Side-chain substitutions in a minibinder against a CopY family regulator

The target is a bacterial transcriptional regulator of the CopY family. Its site is mostly helical, with aromatic and aliphatic side chains lying among polar and charged ones.

Target sequence: MSVKSLSHLEQLIMEIVWACGDCSVRDVVRKINLKKKLAYTTVATILSRLYQKGLVLKETHDSRLYYFPKISKVDYGKSAARSFMRQFFSSFGDSAVASFAQSIERLPKDKKKRLLKLLANPDENK

The binder is a 64-residue minibinder that meets this site with two helices.

Starting binder sequence: MDFIELRKRWSATAAALAELRRQLREEGPRDPARGRELRRQIQAAFSELAELLRAMEEYFRRPN

Predicted starting complex, target first:
Amino acid sequence: MSVKSLSHLEQLIMEIVWACGDCSVRDVVRKINLKKKLAYTTVATILSRLYQKGLVLKETHDSRLYYFPKISKVDYGKSAARSFMRQFFSSFGDSAVASFAQSIERLPKDKKKRLLKLLANPDENK
Amino acid sequence: MDFIELRKRWSATAAALAELRRQLREEGPRDPARGRELRRQIQAAFSELAELLRAMEEYFRRPN
Repeated sequence: MSVKSLSHLEQLIMEIVWACGDCSVRDVVRKINLKKKLAYTTVATILSRLYQKGLVLKETHDSRLYYFPKISKVDYGKSAARSFMRQFFSSFGDSAVASFAQSIERLPKDKKKRLLKLLANPDENK
Repeated sequence: MDFIELRKRWSATAAALAELRRQLREEGPRDPARGRELRRQIQAAFSELAELLRAMEEYFRRPN
């Protein structure tokens, strides 16, 4: 999952889906148009791409198509953080680990603990 | 800062770090003052990467 990055528009729309939780294409159009003017058909296409990438599910309810997250924002964040760290250690090796650990150590204690917990459970992307 | 910006800054900082480490390997042994400056810049890049991970955790922890 790691490097299947979302395009800028895909990310904006995925954020809307996480925020609304269960939304029609029209709901997403209304919300995205507060930030960026997009046609209904463009939003529908992007939601379909998110479905194909496994980030949302869809369901017809009362003859309306609704989208909702397949992966939670938190779980997506775990996957993204692991992808960044995997890329980092693959690029820089063990010689950089001590310097990076020292930089993490400088973080406030509660934020350091949360970051380490986020990274310590490398499950498959859900 | 949104996740798109976090991702951009991560990639840019990682690329800068790689270049700084290459320069340190090639130039540092011959020029101690240059080597010390490169080490300072490398440390700053590691600090930025740690801060970007922290910002990511905070961003994705927030409920929508």

All structures and binding effects described here are predicted by computation, and none is measured in a laboratory.

Design 1. A50L comes out about level with the starting design in the prediction. On binder helix 2, alanine sits against target S103 and I104, while the longer leucine reaches L107 and L115 instead. Helix 1 also gains some contacts and loses others, so the result looks like an even trade. The starting design stays.

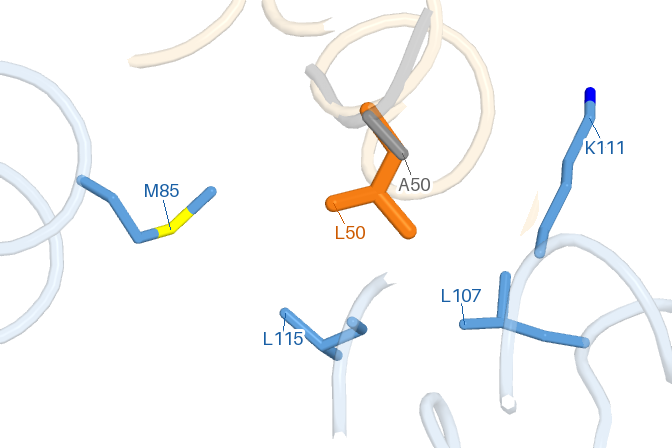
A50L near target M85, L107, K111 and L115, with the old binder laid onto the new pose, the old side chain gray, the new one orange and target residues blue. These views use one predicted model apiece and draw its polar contacts as dashes; the text goes by what most predictions agree on, which may be fewer bonds.

Design 2. A50K+M56S falls far behind the starting design in the prediction. Both substitutions are on helix 2, where A50 touches target S103 and I104 and M56 covers target A80, A81 and F84. The variant cannot be placed reliably on the target. A charge at 50 or the loss of nonpolar bulk at 56 could be responsible, and neither substitution is kept.

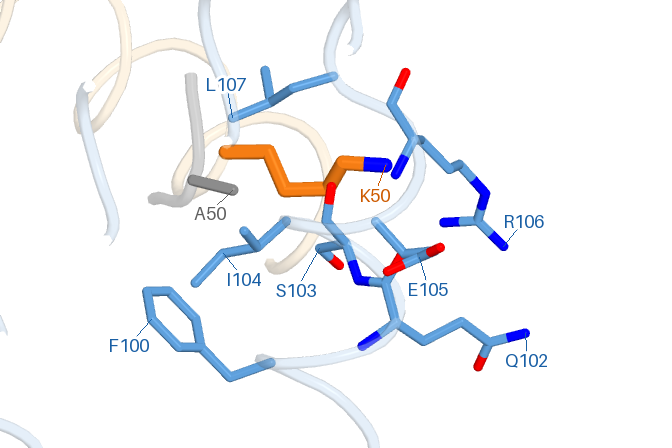
A50K, with the variant laid onto the earlier design's pose, near target F100, S103, I104 and L107.

Design 3. M56K alone underperforms the starting design by a wide margin in silico and is dropped. Again the model finds no dependable placement. The target patch of A80, A81 and F84 suits methionine but offers nothing to balance a lysine's charge, which probably makes burial costly.

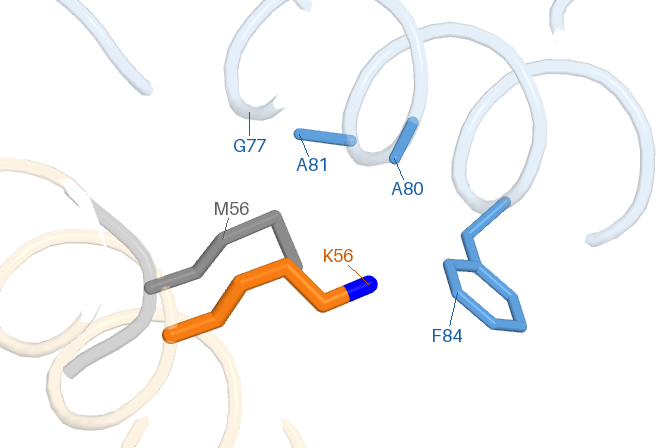
M56K beside target G77, A80, A81 and F84.

Design 4. With F46H, the binder comes out far behind the starting design in the prediction. This helix 2 phenylalanine nestles among target F88, A96, S99 and F100, whereas the variant's position on the target is uncertain. The smaller, more polar histidine ring is probably a poor match for such oily surroundings. F46 stays.

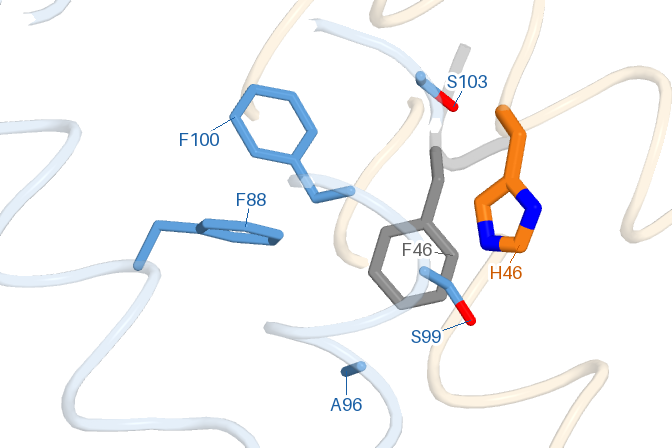
F46H among target F88, A96, S99, F100 and S103.

Design 5. L6I outperforms the starting design in silico. The binder's L6, on helix 1, makes no consistent contact with the target, and isoleucine only grazes target F84. Elsewhere, binder R54 loses contact with target L107. These contacts do not explain the gain, but this becomes the best design so far.

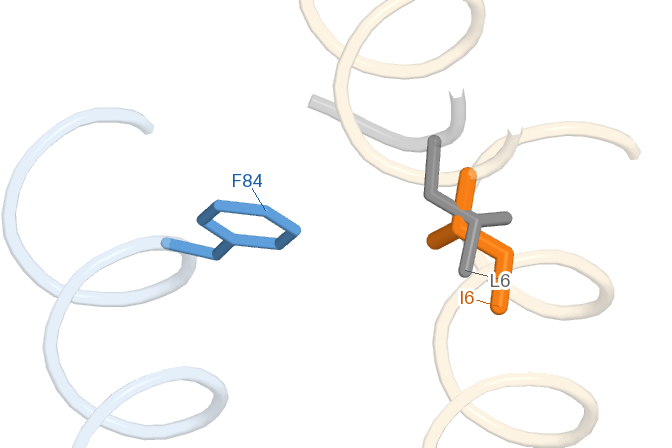
Binder substitution L6I near target F84.

Design 6. R54V+M56R comes out behind the best design so far in the prediction and is set aside. On helix 2, valine at 54 removes a positive charge beside target K111 and picks up target L107. Arginine at 56 hydrogen bonds to the backbone of target G77 and still touches A80, but gives up A81 and F84. Binder F3 and R7 also lose target F84, so poorer coverage of that ring may outweigh the new contacts.

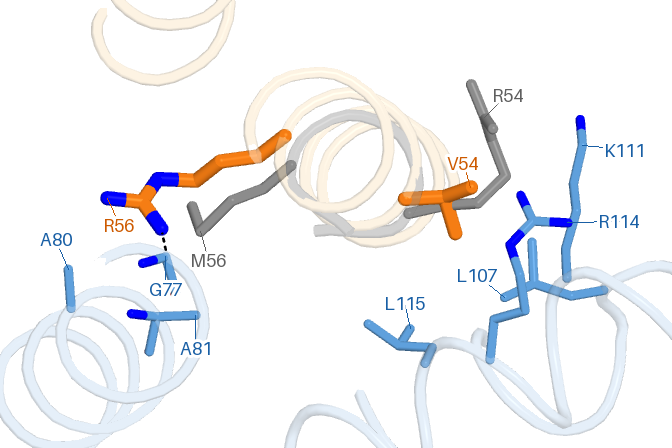
R54V+M56R with target G77, A80, A81, L107 and K111.

Design 7. M56L+Y59W strongly outperforms the best design so far in silico, and both substitutions are carried forward. Leucine preserves methionine's contacts with target A80, A81 and F84. Near the end of helix 2, tryptophan trades tyrosine's hydrogen bond to target E15 for broad packing against E15, W18, K73 and Y76, plus a backbone hydrogen bond to K73. Neighboring binder F60 leaves target Y76 and gains V74, K78 and L118. The larger ring is a plausible cause, although its effect is not separated from the leucine's.

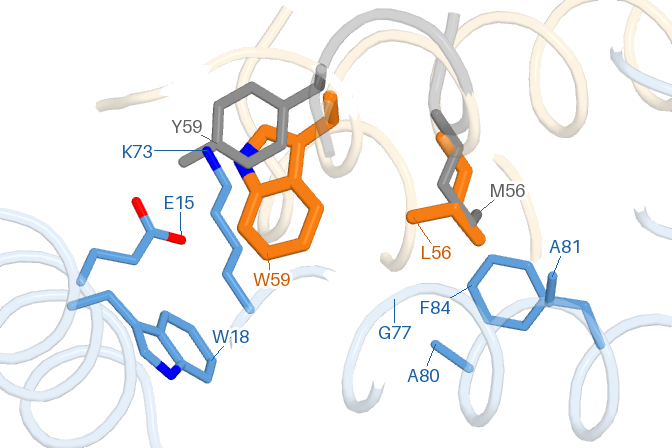
M56L+Y59W with target E15, W18, K73, A80, A81 and F84.

Design 8. A14L+R54V comes out ahead in the prediction and becomes the best design so far. On helix 1, alanine only brushes target F92, while leucine rests against Q87 and F88. Valine at 54 keeps contact with target L107 and K111, adds L115 and removes the like charge beside K111, which now forms a salt bridge with binder E51. Better packing and reduced repulsion may both contribute. The presence of R54V here also suggests that M56R is the liability in design 6.

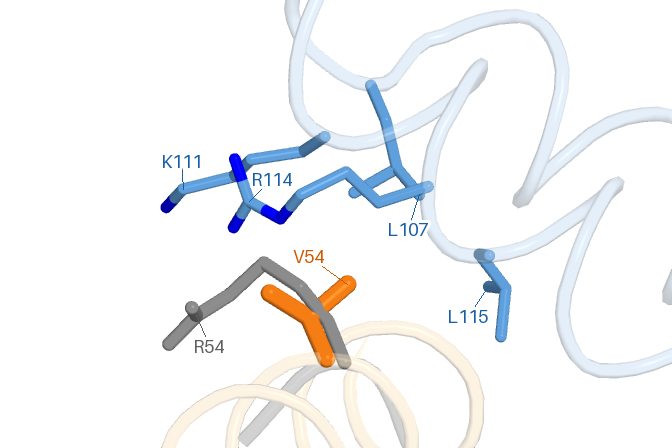
R54V beside target L107, K111, R114 and L115.

Design 9. F60Q makes little difference in silico, and the best design so far is unchanged. Phenylalanine lies across target K73, V74, G77, K78 and L118, of which glutamine retains only V74. The contacts do not readily explain why this costs so little, though binder L56 may compensate by reaching target L118.

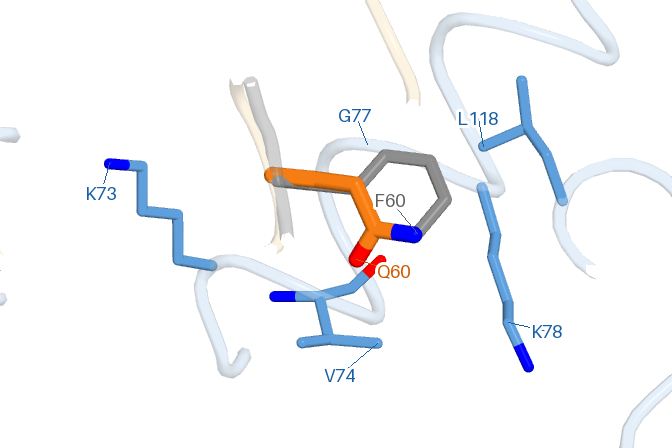
F60Q with target K73, V74, G77, K78 and L118.

Design 10. R21W+L56I underperforms the best design so far in silico and is not kept. On helix 1, tryptophan stays against target F92 and adds A96, but forfeits arginine's hydrogen bond to S95. Isoleucine at 56 exchanges target A80 for G77. Target F84 also loses its contact with binder I6 and its backbone hydrogen bond with binder W10. The lost hydrogen bonds or isoleucine's different branching could account for the decline.

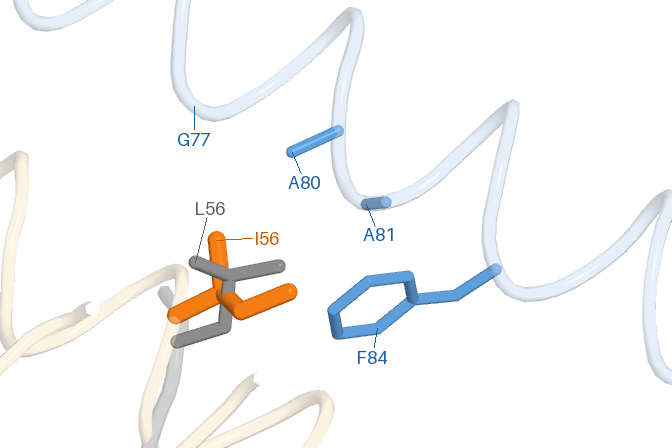
L56I beside target G77, A80, A81 and F84.

Design 11. The prediction puts R21H+F60Y roughly on a par with the best design so far, which stays. Histidine holds on to target F92 without the bond to S95, and tyrosine touches the same target residues as phenylalanine. This suggests that the S95 bond is dispensable, and that its loss alone is unlikely to explain design 10.

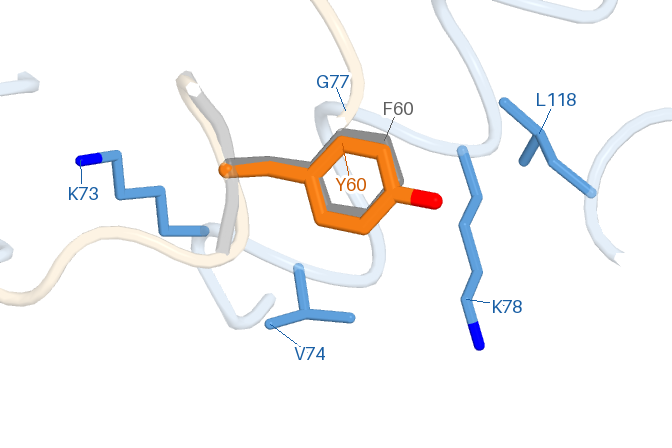
F60Y with target K73, V74, G77, K78 and L118.

Design 12. I4L+A50I about matches the best design so far in silico and is not carried forward. Early in helix 1, leucine keeps target Q11 and adds H8. Isoleucine at 50 extends beyond target S103 to F100, I104 and L107. The extra packing may be offset nearby, where binder S47, L49 and E51 lose their respective interactions with target S103, F100 and K111.

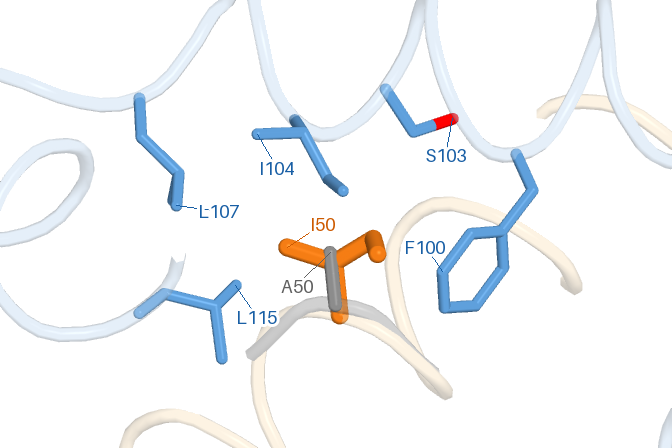
A50I among target F100, S103, I104, L107 and L115.

Design 13. L53F+L56F lands far behind the best design so far in the prediction. On helix 2, phenylalanine at 53 keeps target F84, L115 and L119, loses F100 and adds A81, M85 and L118. At 56 it adds target G77 to leucine's contacts. Touching more residues need not mean a better fit, and rigid rings one helical turn apart may crowd the center of the interface. Both leucines stay.

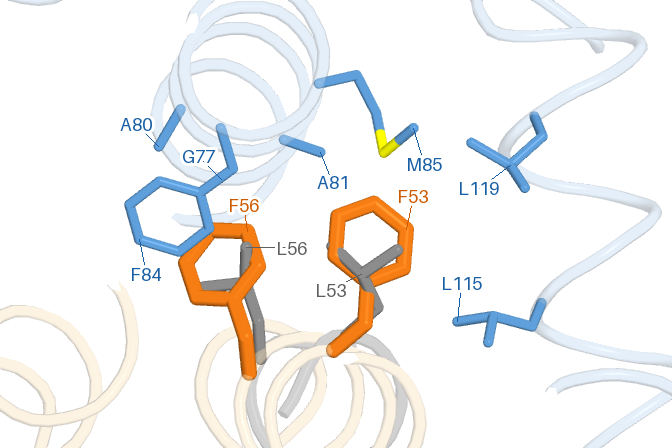
L53F+L56F with target A80, A81, F84, M85, L115 and L119.

Design 14. In silico, L14R+L53A greatly underperforms the best design so far, and it is dropped. Arginine at 14 keeps target Q87, swaps F88 for F92 and hydrogen bonds to S91. Alanine at 53 reaches only target L115, losing F84, F100 and L119. A hollow in this hydrophobic cluster is a likely cost, though the new charge at 14 may share the blame.

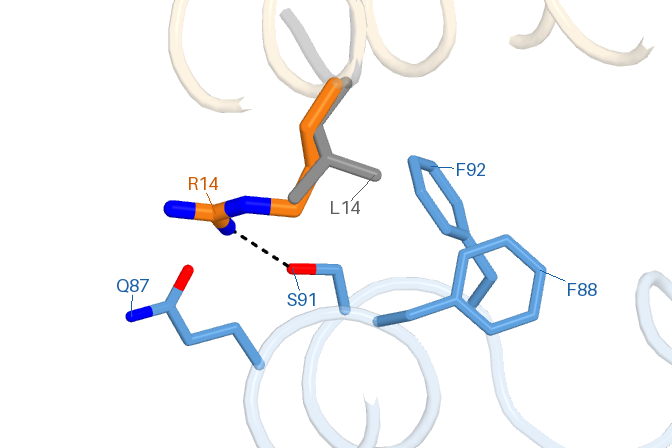
L14R near target Q87, F88, S91 and F92.

Design 15. W59R+F60W comes out far behind the best design so far in the prediction, so neither substitution is kept. Arginine at 59 forms a salt bridge with target E15, but sacrifices tryptophan's packing and brings a positive charge close to target K73. Tryptophan at 60 retains phenylalanine's contacts. Position 59 is therefore the likelier source of the loss, although extra bulk at 60 cannot be excluded.

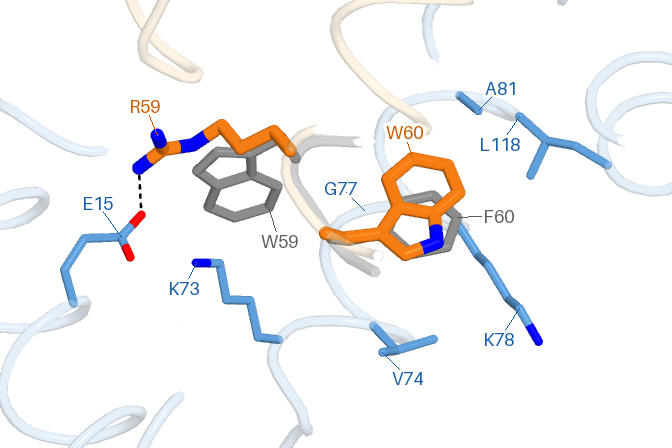
W59R+F60W with target E15, K73, V74, G77, K78 and L118.

Design 16. W10F+W59Y underperforms the best design so far by a large margin in silico and is set aside. On helix 1, phenylalanine still touches target F84 but lacks the ring NH of tryptophan, and the hydrogen bonds to target Q87 and the F84 backbone disappear. Tyrosine at 59 regains its hydrogen bond to target E15 while losing W18, K73 and Y76. Either substitution could be costly, and the result is consistent with a preference for tryptophan at 59.

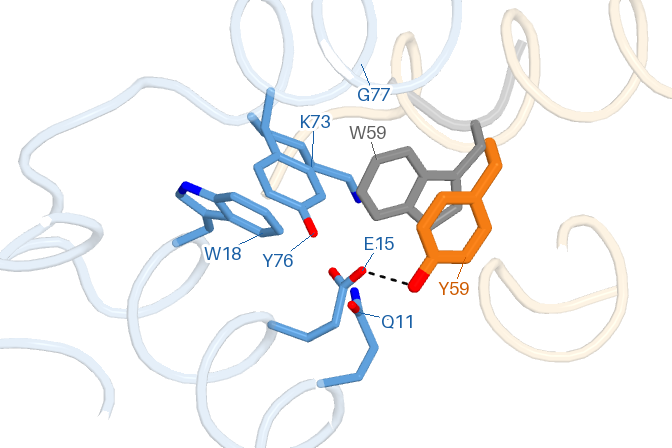
W59Y beside target E15, W18, K73 and Y76.

The best design overall is design 8, which carries L6I+A14L+R54V+M56L+Y59W. It comes out far ahead of the starting design in the prediction, and its interface is modelled with confidence.

Final binder sequence: MDFIEIRKRWSATLAALAELRRQLREEGPRDPARGRELRRQIQAAFSELAELLVALEEWFRRPN

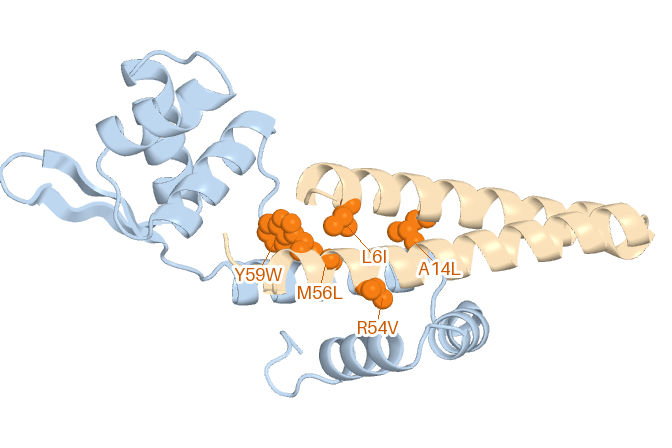
The whole final complex, with the target pale blue, the binder pale orange and the side chains of L6I+A14L+R54V+M56L+Y59W as orange spheres.

Against this target, the predictions favor a closely fitted hydrophobic face on binder helix 2. That means phenylalanine at 46 against target F88 and F100, leucine at 53 against target F84, F100, L115 and L119, and leucine at 56 over target A80, A81 and F84. They also favor a broad tryptophan ring at 59 against target W18, K73 and Y76, and an uncharged valine at 54 beside target K111. On helix 1, the preferred set is isoleucine at 6, a hydrogen-bonding tryptophan at 10 and leucine at 14. Many of these preferences are inferred from paired substitutions.

The predictions leave room for larger aliphatic residues at binder position 50, glutamine or tyrosine at 60, histidine at 21 and leucine at 4, with no clear gain. They argue against histidine at 46 and charged or small polar residues at 56. Paired substitutions also warn against shrinking 53, placing phenylalanines at both 53 and 56, or trading the tryptophan's packing at 59 for a polar interaction with target E15.